Researcher: The starting design is a 75-residue minibinder: GGDSDDDLIKAFRRLLREGQENADKMSQEEFDKRLEEAGKKFPNNPNFKVVRMILIHLFAHFQAEARRRKEEAAQ

Its target is a VOC domain-containing protein, possibly just one domain of it: MSRVQLALNVADLEGSVAFYAKLFGTEPAKRRPGYANFAITEPPLKLVLIEGEPGQDTRLDHLGVEVTTTDQVTAATERLREAGLATFEENDTSCCYALQDKVWVHGPGREPWEVYVVKAEADALGKGPAPAEGCCAEDQPTRKW

Backbone model:
């Protein structure tokens, strides 16, 4: 079963967590400095909140599809390349406090999409520091090709 | 409820259900019109802008999944 990921960049992480907990009727599944996510079952949705600059408006940080197997990531990569899209792979990477395999592609408006699988839930806060204390913040490896 | 955010949450849940149920029967333009009509009740609620963005992306995803499943079933 796959689910859509929506990642938002928000000025007030605590306030946003409170609002989205009410909106979806669930508590965050993961909460770290500068980062939170919700694993919503119905509809299948991974909502990610990344803390940005104070006073900014909420904006889209990136999009994604969470899948359940590495084979699904590989199949997505092959399909995207066959369609002529530039892809960027990251395998066995620590991102968002989890070990992942993923492929990135960009939409026509430069919006980054990842198709990814979580292979292990990380007990650690990540292997290397992300600039904003969250690995999915402003320095996601989004490459213009 | 007694405030606009509680009403927004109810509207979000209704619009989400409508989008899921009608992904193979409704165009993006028709869904956008439903969002515009719903937004008339939240003209000054800053959270509506974000909720609308979420619903637009989810609906597009539901439509893409519905089309792919229909094409696979027709093989």
């Amino acid at each position: 079963m796959s689910r859509v990921q929506l990642a938002l960049n928000v000025a007030d992480l605590e306030g946003s967590v409170a609002f989205y907990a009410k909106l979806f009727g669930t508590e965050p599944a993961k909460r770290r400095p500068g980062y939170a996510n919700f694993a919503i079952t119905e509809p299948p949705l991974k909502l990610v909140l990344i803390e940005g600059e104070p006073g900014q408006d909420t904006r889209l940080d990136h999009l994604g599809v969470e899948v359940t197997t590495t084979d699904q990531v590989t199949a997505a990569t092959e399909r995207l390349r066959e369609a002529g899209l530039a892809t960027f792979e990251e395998n066995d990477t620590s991102c968002c406090y989890a070990l992942q395999d993923k492929v990135w592609v960009h939409g026509p408006g430069r919006e980054p999409w990842e198709v990814y699988v979580v292979k292990a839930e990380a007990d650690a806060l990540g292997k290397g520091p992300a600039p904003a204390e969250g690995c999915c913040a402003e320095d996601q490896p989004t490459r213009k090709w | 409820g007694g405030d606009s955010d509680d009403d927004l949450i109810k509207a979000f849940r209704r619009l989400l259900r409508e989008g899921q149920e009608n992904a193979d029967k409704m165009s993006q333009e028709e869904f956008d019109k439903r969002l515009e009509e719903a937004g008339k009740k939240f003209p000054n609620n800053p959270n509506f802008k974000v909720v609308r963005m979420i619903l637009i992306h989810l609906f597009a995803h539901f439509q893409a999944e519905a089309r792919r499943r229909k094409e696979e079933a027709a093989q």

How does the binder sit?

Modeller: The predictions give it no reliable position on the target. All structures and binding effects here are computed estimates that have not been checked by experiment.

Researcher: What does Lys49Arg, in the binder's third helix, do?

Modeller: It is predicted to leave binding about the same. Arginine keeps the positive charge and only grazes target Asp57 and Thr58, apparently too little to anchor the binder. The starting sequence remains the working design.

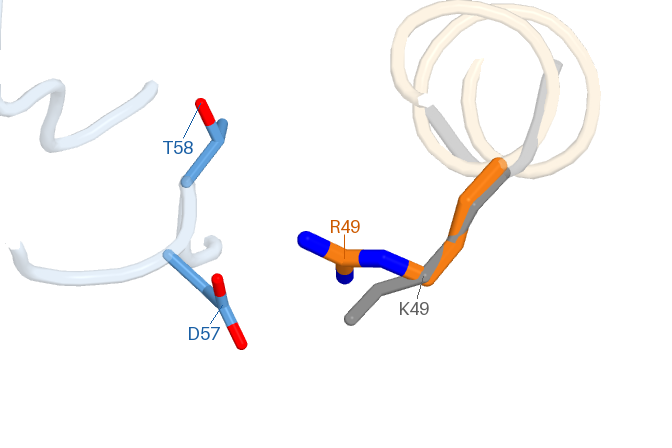
Lys49Arg, with the old side chain in gray, the new one in orange, and target Asp57 and Thr58 in blue. The close-ups each come from a single predicted structure, whose polar contacts are dashed; only those that persist from model to model count as bonds in the text.

Researcher: And Phe12Tyr, in the first helix?

Modeller: This is expected to be a far stronger binder, and it becomes the working design. Where there was no settled pose, Tyr12 now rests against Leu23 in a target helix. An aromatic ring suits that hydrophobic side chain, but phenylalanine has one too, and the contacts don't explain why the added hydroxyl matters so much.

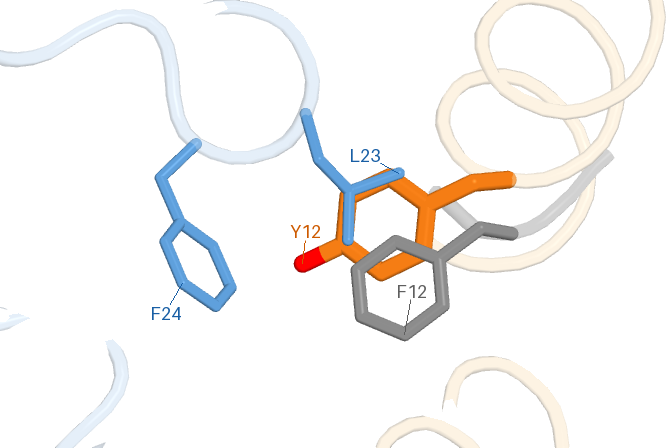
Phe12Tyr beside target Leu23 and Phe24.

Researcher: What about His61Trp, in the third helix?

Modeller: The modelled interaction gets weaker, so histidine stays. His61 lies against target Pro44, while tryptophan touches both Pro43 and Pro44. Despite the wider contact, its larger ring may fit this loop less well.

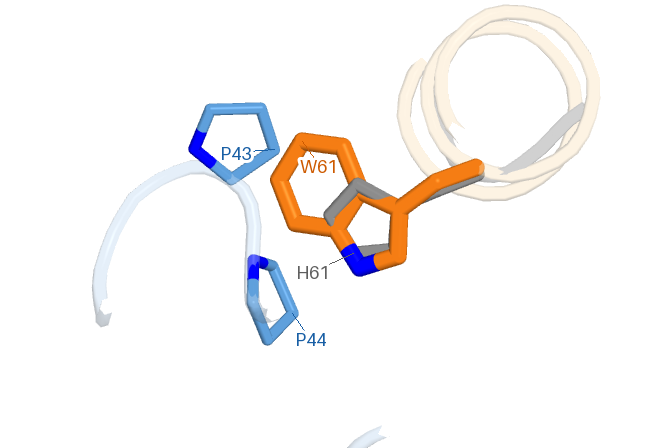
His61Trp beside target Pro43 and Pro44.

Researcher: How does His57Val, one turn earlier, fare?

Modeller: It is predicted to boost binding and joins Tyr12 in the working design. Histidine touched target Val4 and hydrogen-bonded to the backbone of target Pro44. Valine keeps only the Val4 contact, which suggests that a compact hydrophobic group against this strand is worth more than the hydrogen bond.

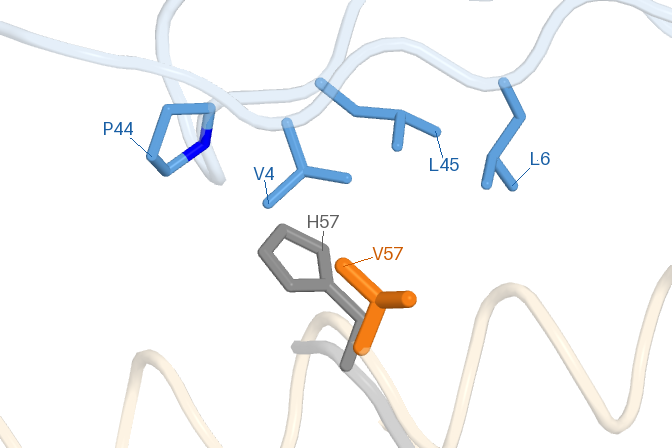
His57Val among target Val4, Leu6, Pro44 and Leu45.

Researcher: What does Lys49Arg do in this new background?

Modeller: The modelled interaction is essentially unchanged, so lysine stays. Lysine had no lasting target contact, whereas arginine hydrogen-bonds to the backbone of target Thr58. A bond to this loop may do little more than replace one to water.

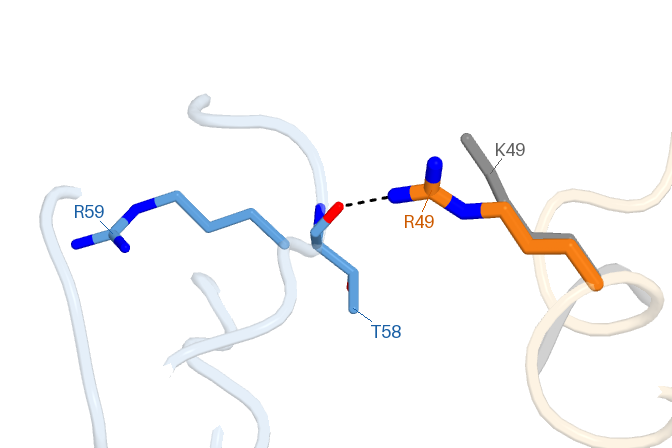
Lys49Arg near target Thr58 and Arg59.

Researcher: And Ile56Gln, also in the third helix?

Modeller: It is predicted to be tolerated, with no gain, and is not kept. Neither the hydrophobic isoleucine nor the polar glutamine consistently reaches the target, which probably explains the indifference.

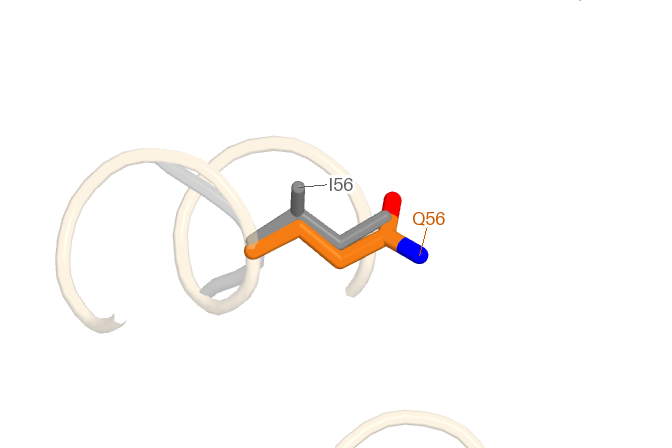
Ile56Gln, with no target residue close enough to be drawn.

Researcher: The next step is Val50Gly, which removes a side chain from that helix.

Modeller: Predicted binding stays about level, and valine is retained. Val50 nestles against target Leu8 and Tyr20, while glycine only brushes those and Thr58. Binder Arg13 and Val51 also lose their respective contacts with target Lys22 and Leu23. Gains elsewhere may compensate: binder Met53 reaches target Leu8, and salt bridges link binder Asp6 to target Lys22 and binder Lys49 to target Asp57.

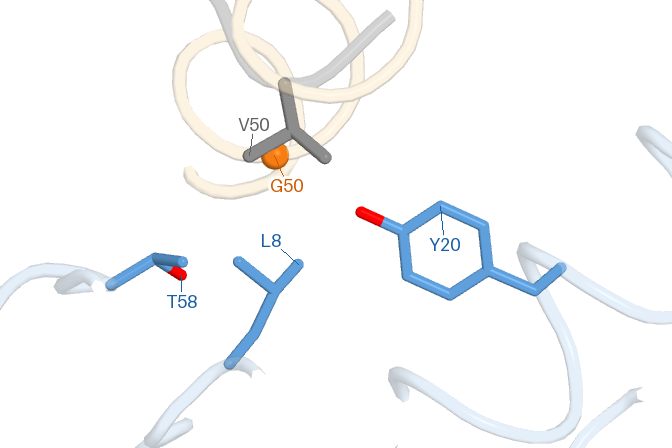
Val50Gly near target Leu8, Tyr20 and Thr58.

Researcher: What happens with Asn47Asp, earlier in the same helix?

Modeller: It is computed to be unfavorable and is dropped. Asparagine leans on target Phe19. Aspartate has no stable target contact, and binder Val51 loses its hold on Phe19 too. Since the shape hardly changes, the likely problem is a negative charge beside a hydrophobic ring.

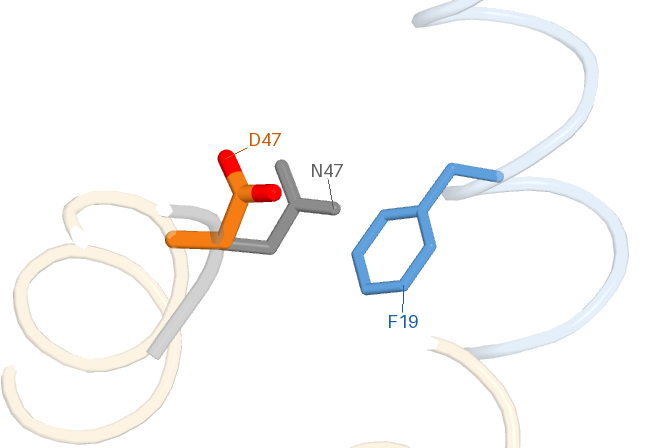
Asn47Asp near target Phe19.

Researcher: And Leu8Tyr, in the binder's first helix?

Modeller: That is expected to be a far weaker binder, so leucine stays. Binder Leu8 sits against target Phe19, but with tyrosine the design can no longer be placed reliably. The bulkier, polar-tipped ring plausibly doesn't fit there.

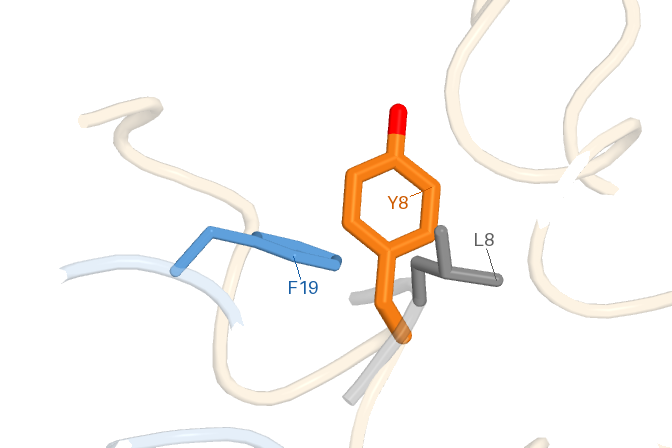
Leu8Tyr with target Phe19.

Researcher: What does the reversion Tyr12Phe do, now that Val57 is present?

Modeller: It is predicted to diminish binding sharply and is not kept. Phenylalanine retains tyrosine's contact with target Leu23 and adds Phe24, but the interface shifts. Binder Val50 trades target Leu8 for Thr58, binder Ile54 trades target Leu45 for Leu6, and binder Gln20 gains a hydrogen bond to target Glu42. The hydroxyl may therefore influence how the whole binder sits.

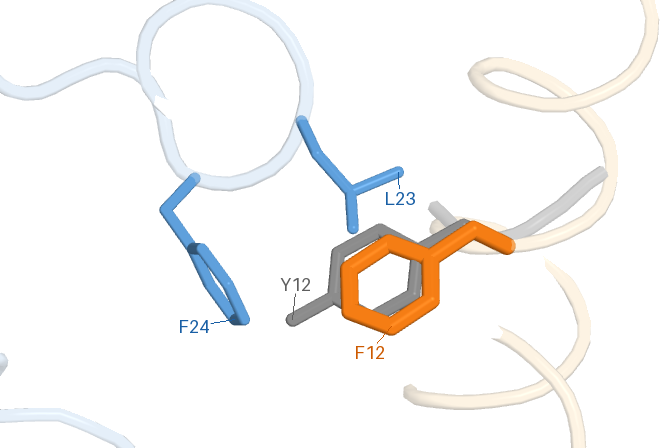
Tyr12Phe beside target Leu23 and Phe24.

Researcher: How about Tyr12Thr, which has a hydroxyl but no ring?

Modeller: The modelled interaction gets much weaker, so tyrosine stays. Threonine still touches target Leu23, but binder Val50, Val51 and Ile54 lose target Tyr20, Leu23 and Leu45, respectively. New contacts, including binder Val50 with target Thr58, apparently cannot compensate. A hydroxyl on a short side chain seems insufficient.

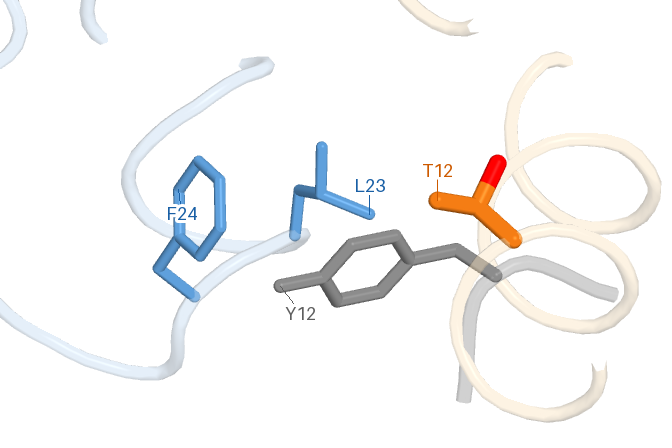
Tyr12Thr beside target Leu23 and Phe24.

Researcher: And Tyr12Asn, a small amide?

Modeller: It is predicted to be severely damaging and is discarded. The contact with target Leu23 survives, but binder Ile9, Arg13 and Val50 lose target Phe19, Lys22 and Leu8, respectively. The gains elsewhere match those seen with phenylalanine. All three replacements rearrange the interface, suggesting that the favored seating needs ring and hydroxyl together.

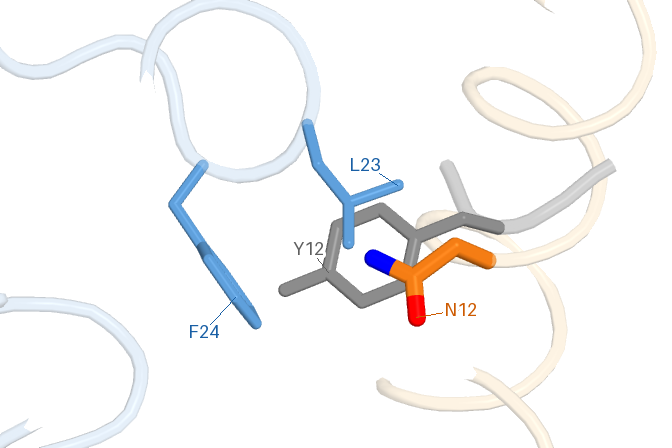
Tyr12Asn beside target Leu23 and Phe24.

Researcher: What does Ile9Val do in the first helix?

Modeller: It is computed to be neutral, and isoleucine stays. Ile9 spans target Phe19, Lys22 and Leu23, while the shorter valine misses Phe19. A new salt bridge between binder Asp6 and target Lys22 may offset that loss.

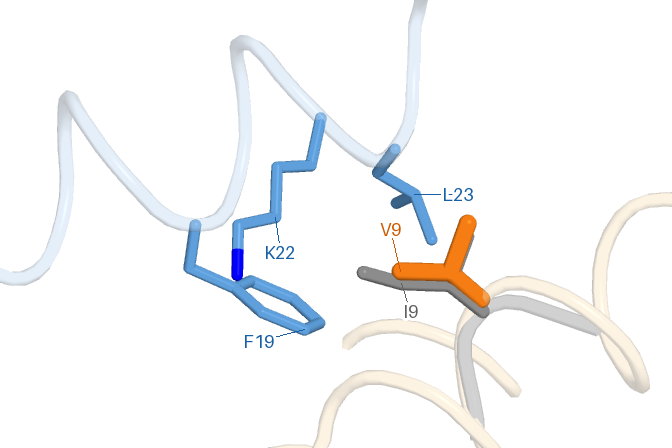
Ile9Val near target Phe19, Lys22 and Leu23.

Researcher: Back in the third helix, what about His61Phe?

Modeller: It is predicted to diminish binding and is not kept. Phenylalanine meets target Pro44 as histidine did, while binder Ile54 moves from target Leu45 to Leu6. Taken with tryptophan, this suggests the position prefers histidine's smaller, more polar ring.

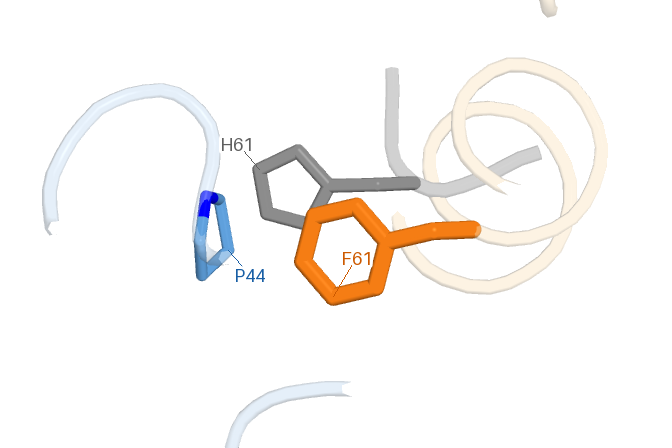
His61Phe beside target Pro44.

Researcher: And the first-helix mutation Arg13Trp?

Modeller: It is predicted to be tolerated without benefit, so arginine stays. Arginine hydrogen-bonds to the backbone of target Lys22. Tryptophan instead bonds to the backbone of target Leu23 and lies against Phe24, apparently an even exchange.

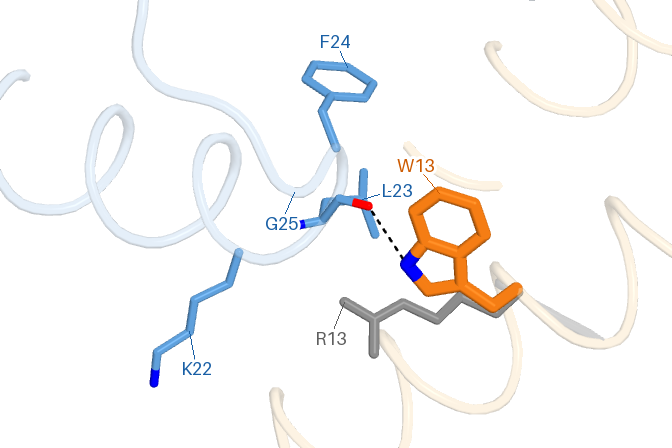
Arg13Trp near target Lys22, Leu23, Phe24 and Gly25.

Researcher: What about Asp5Met, early in that helix?

Modeller: It is computed to be highly unfavorable, and aspartate is retained. Asp5 touches target Phe19, whereas the methionine variant has no dependable pose. That contact doesn't explain the result, since methionine usually suits aromatic neighbors. Aspartate often stabilizes the start of a helix, which may matter here.

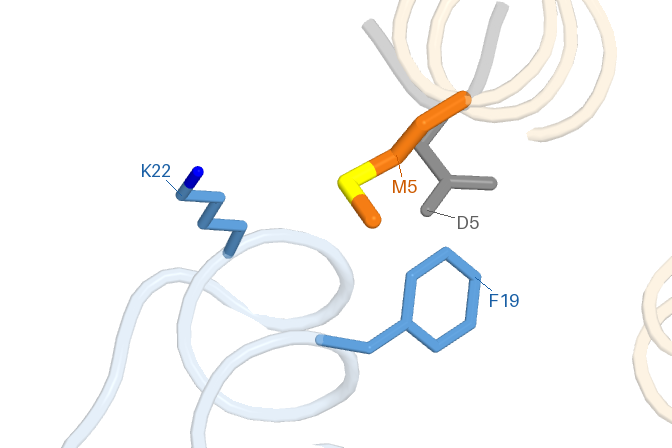
Asp5Met with target Phe19 and Lys22.

Researcher: Which design comes out best overall?

Modeller: The one carrying Phe12Tyr and His57Val: GGDSDDDLIKAYRRLLREGQENADKMSQEEFDKRLEEAGKKFPNNPNFKVVRMILIVLFAHFQAEARRRKEEAAQ

It is expected to be a far stronger binder than the start, with a confidently predicted interface formed by its first and third helices.

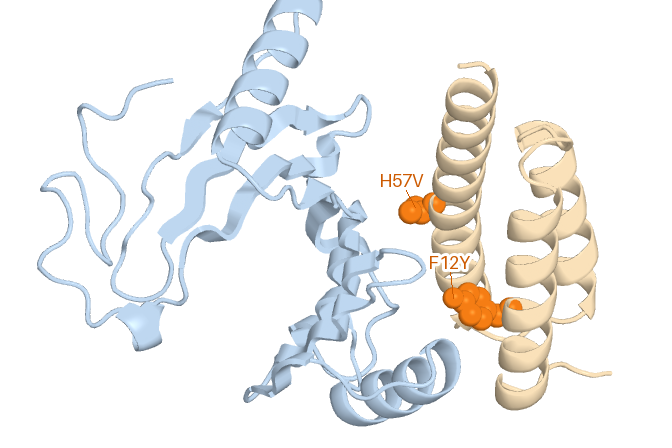
The final complex, with the target in pale blue, the binder in pale orange, and the side chains from Phe12Tyr and His57Val as orange spheres.

Researcher: So what does this target want from a binder?

Modeller: The predictions favor covering a mostly hydrophobic surface with side chains of suitable size. Binder Asp5, Leu8, Ile9, Asn47 and Val51 surround target Phe19, while binder Ile9, Tyr12 and Val51 cover target Leu23. Here they favor tyrosine at binder position 12, aspartate at 5, leucine at 8 and neutral asparagine at 47.

The target's strands meet the binder's hydrophobic Val50, Met53, Ile54 and Val57, with valine preferred over histidine at 57. The target's Pro43 and Pro44 loop meets binder Leu16, Leu58, Phe62 and His61. Binder positions 9, 13, 49, 50 and 56 tolerate the mutations tried.

The predictions argue against removing Tyr12's ring or hydroxyl, enlarging the ring at 61, or placing tyrosine at 8, methionine at 5 or a negative charge at 47. They favor preserving how both helices sit over simply adding contacts.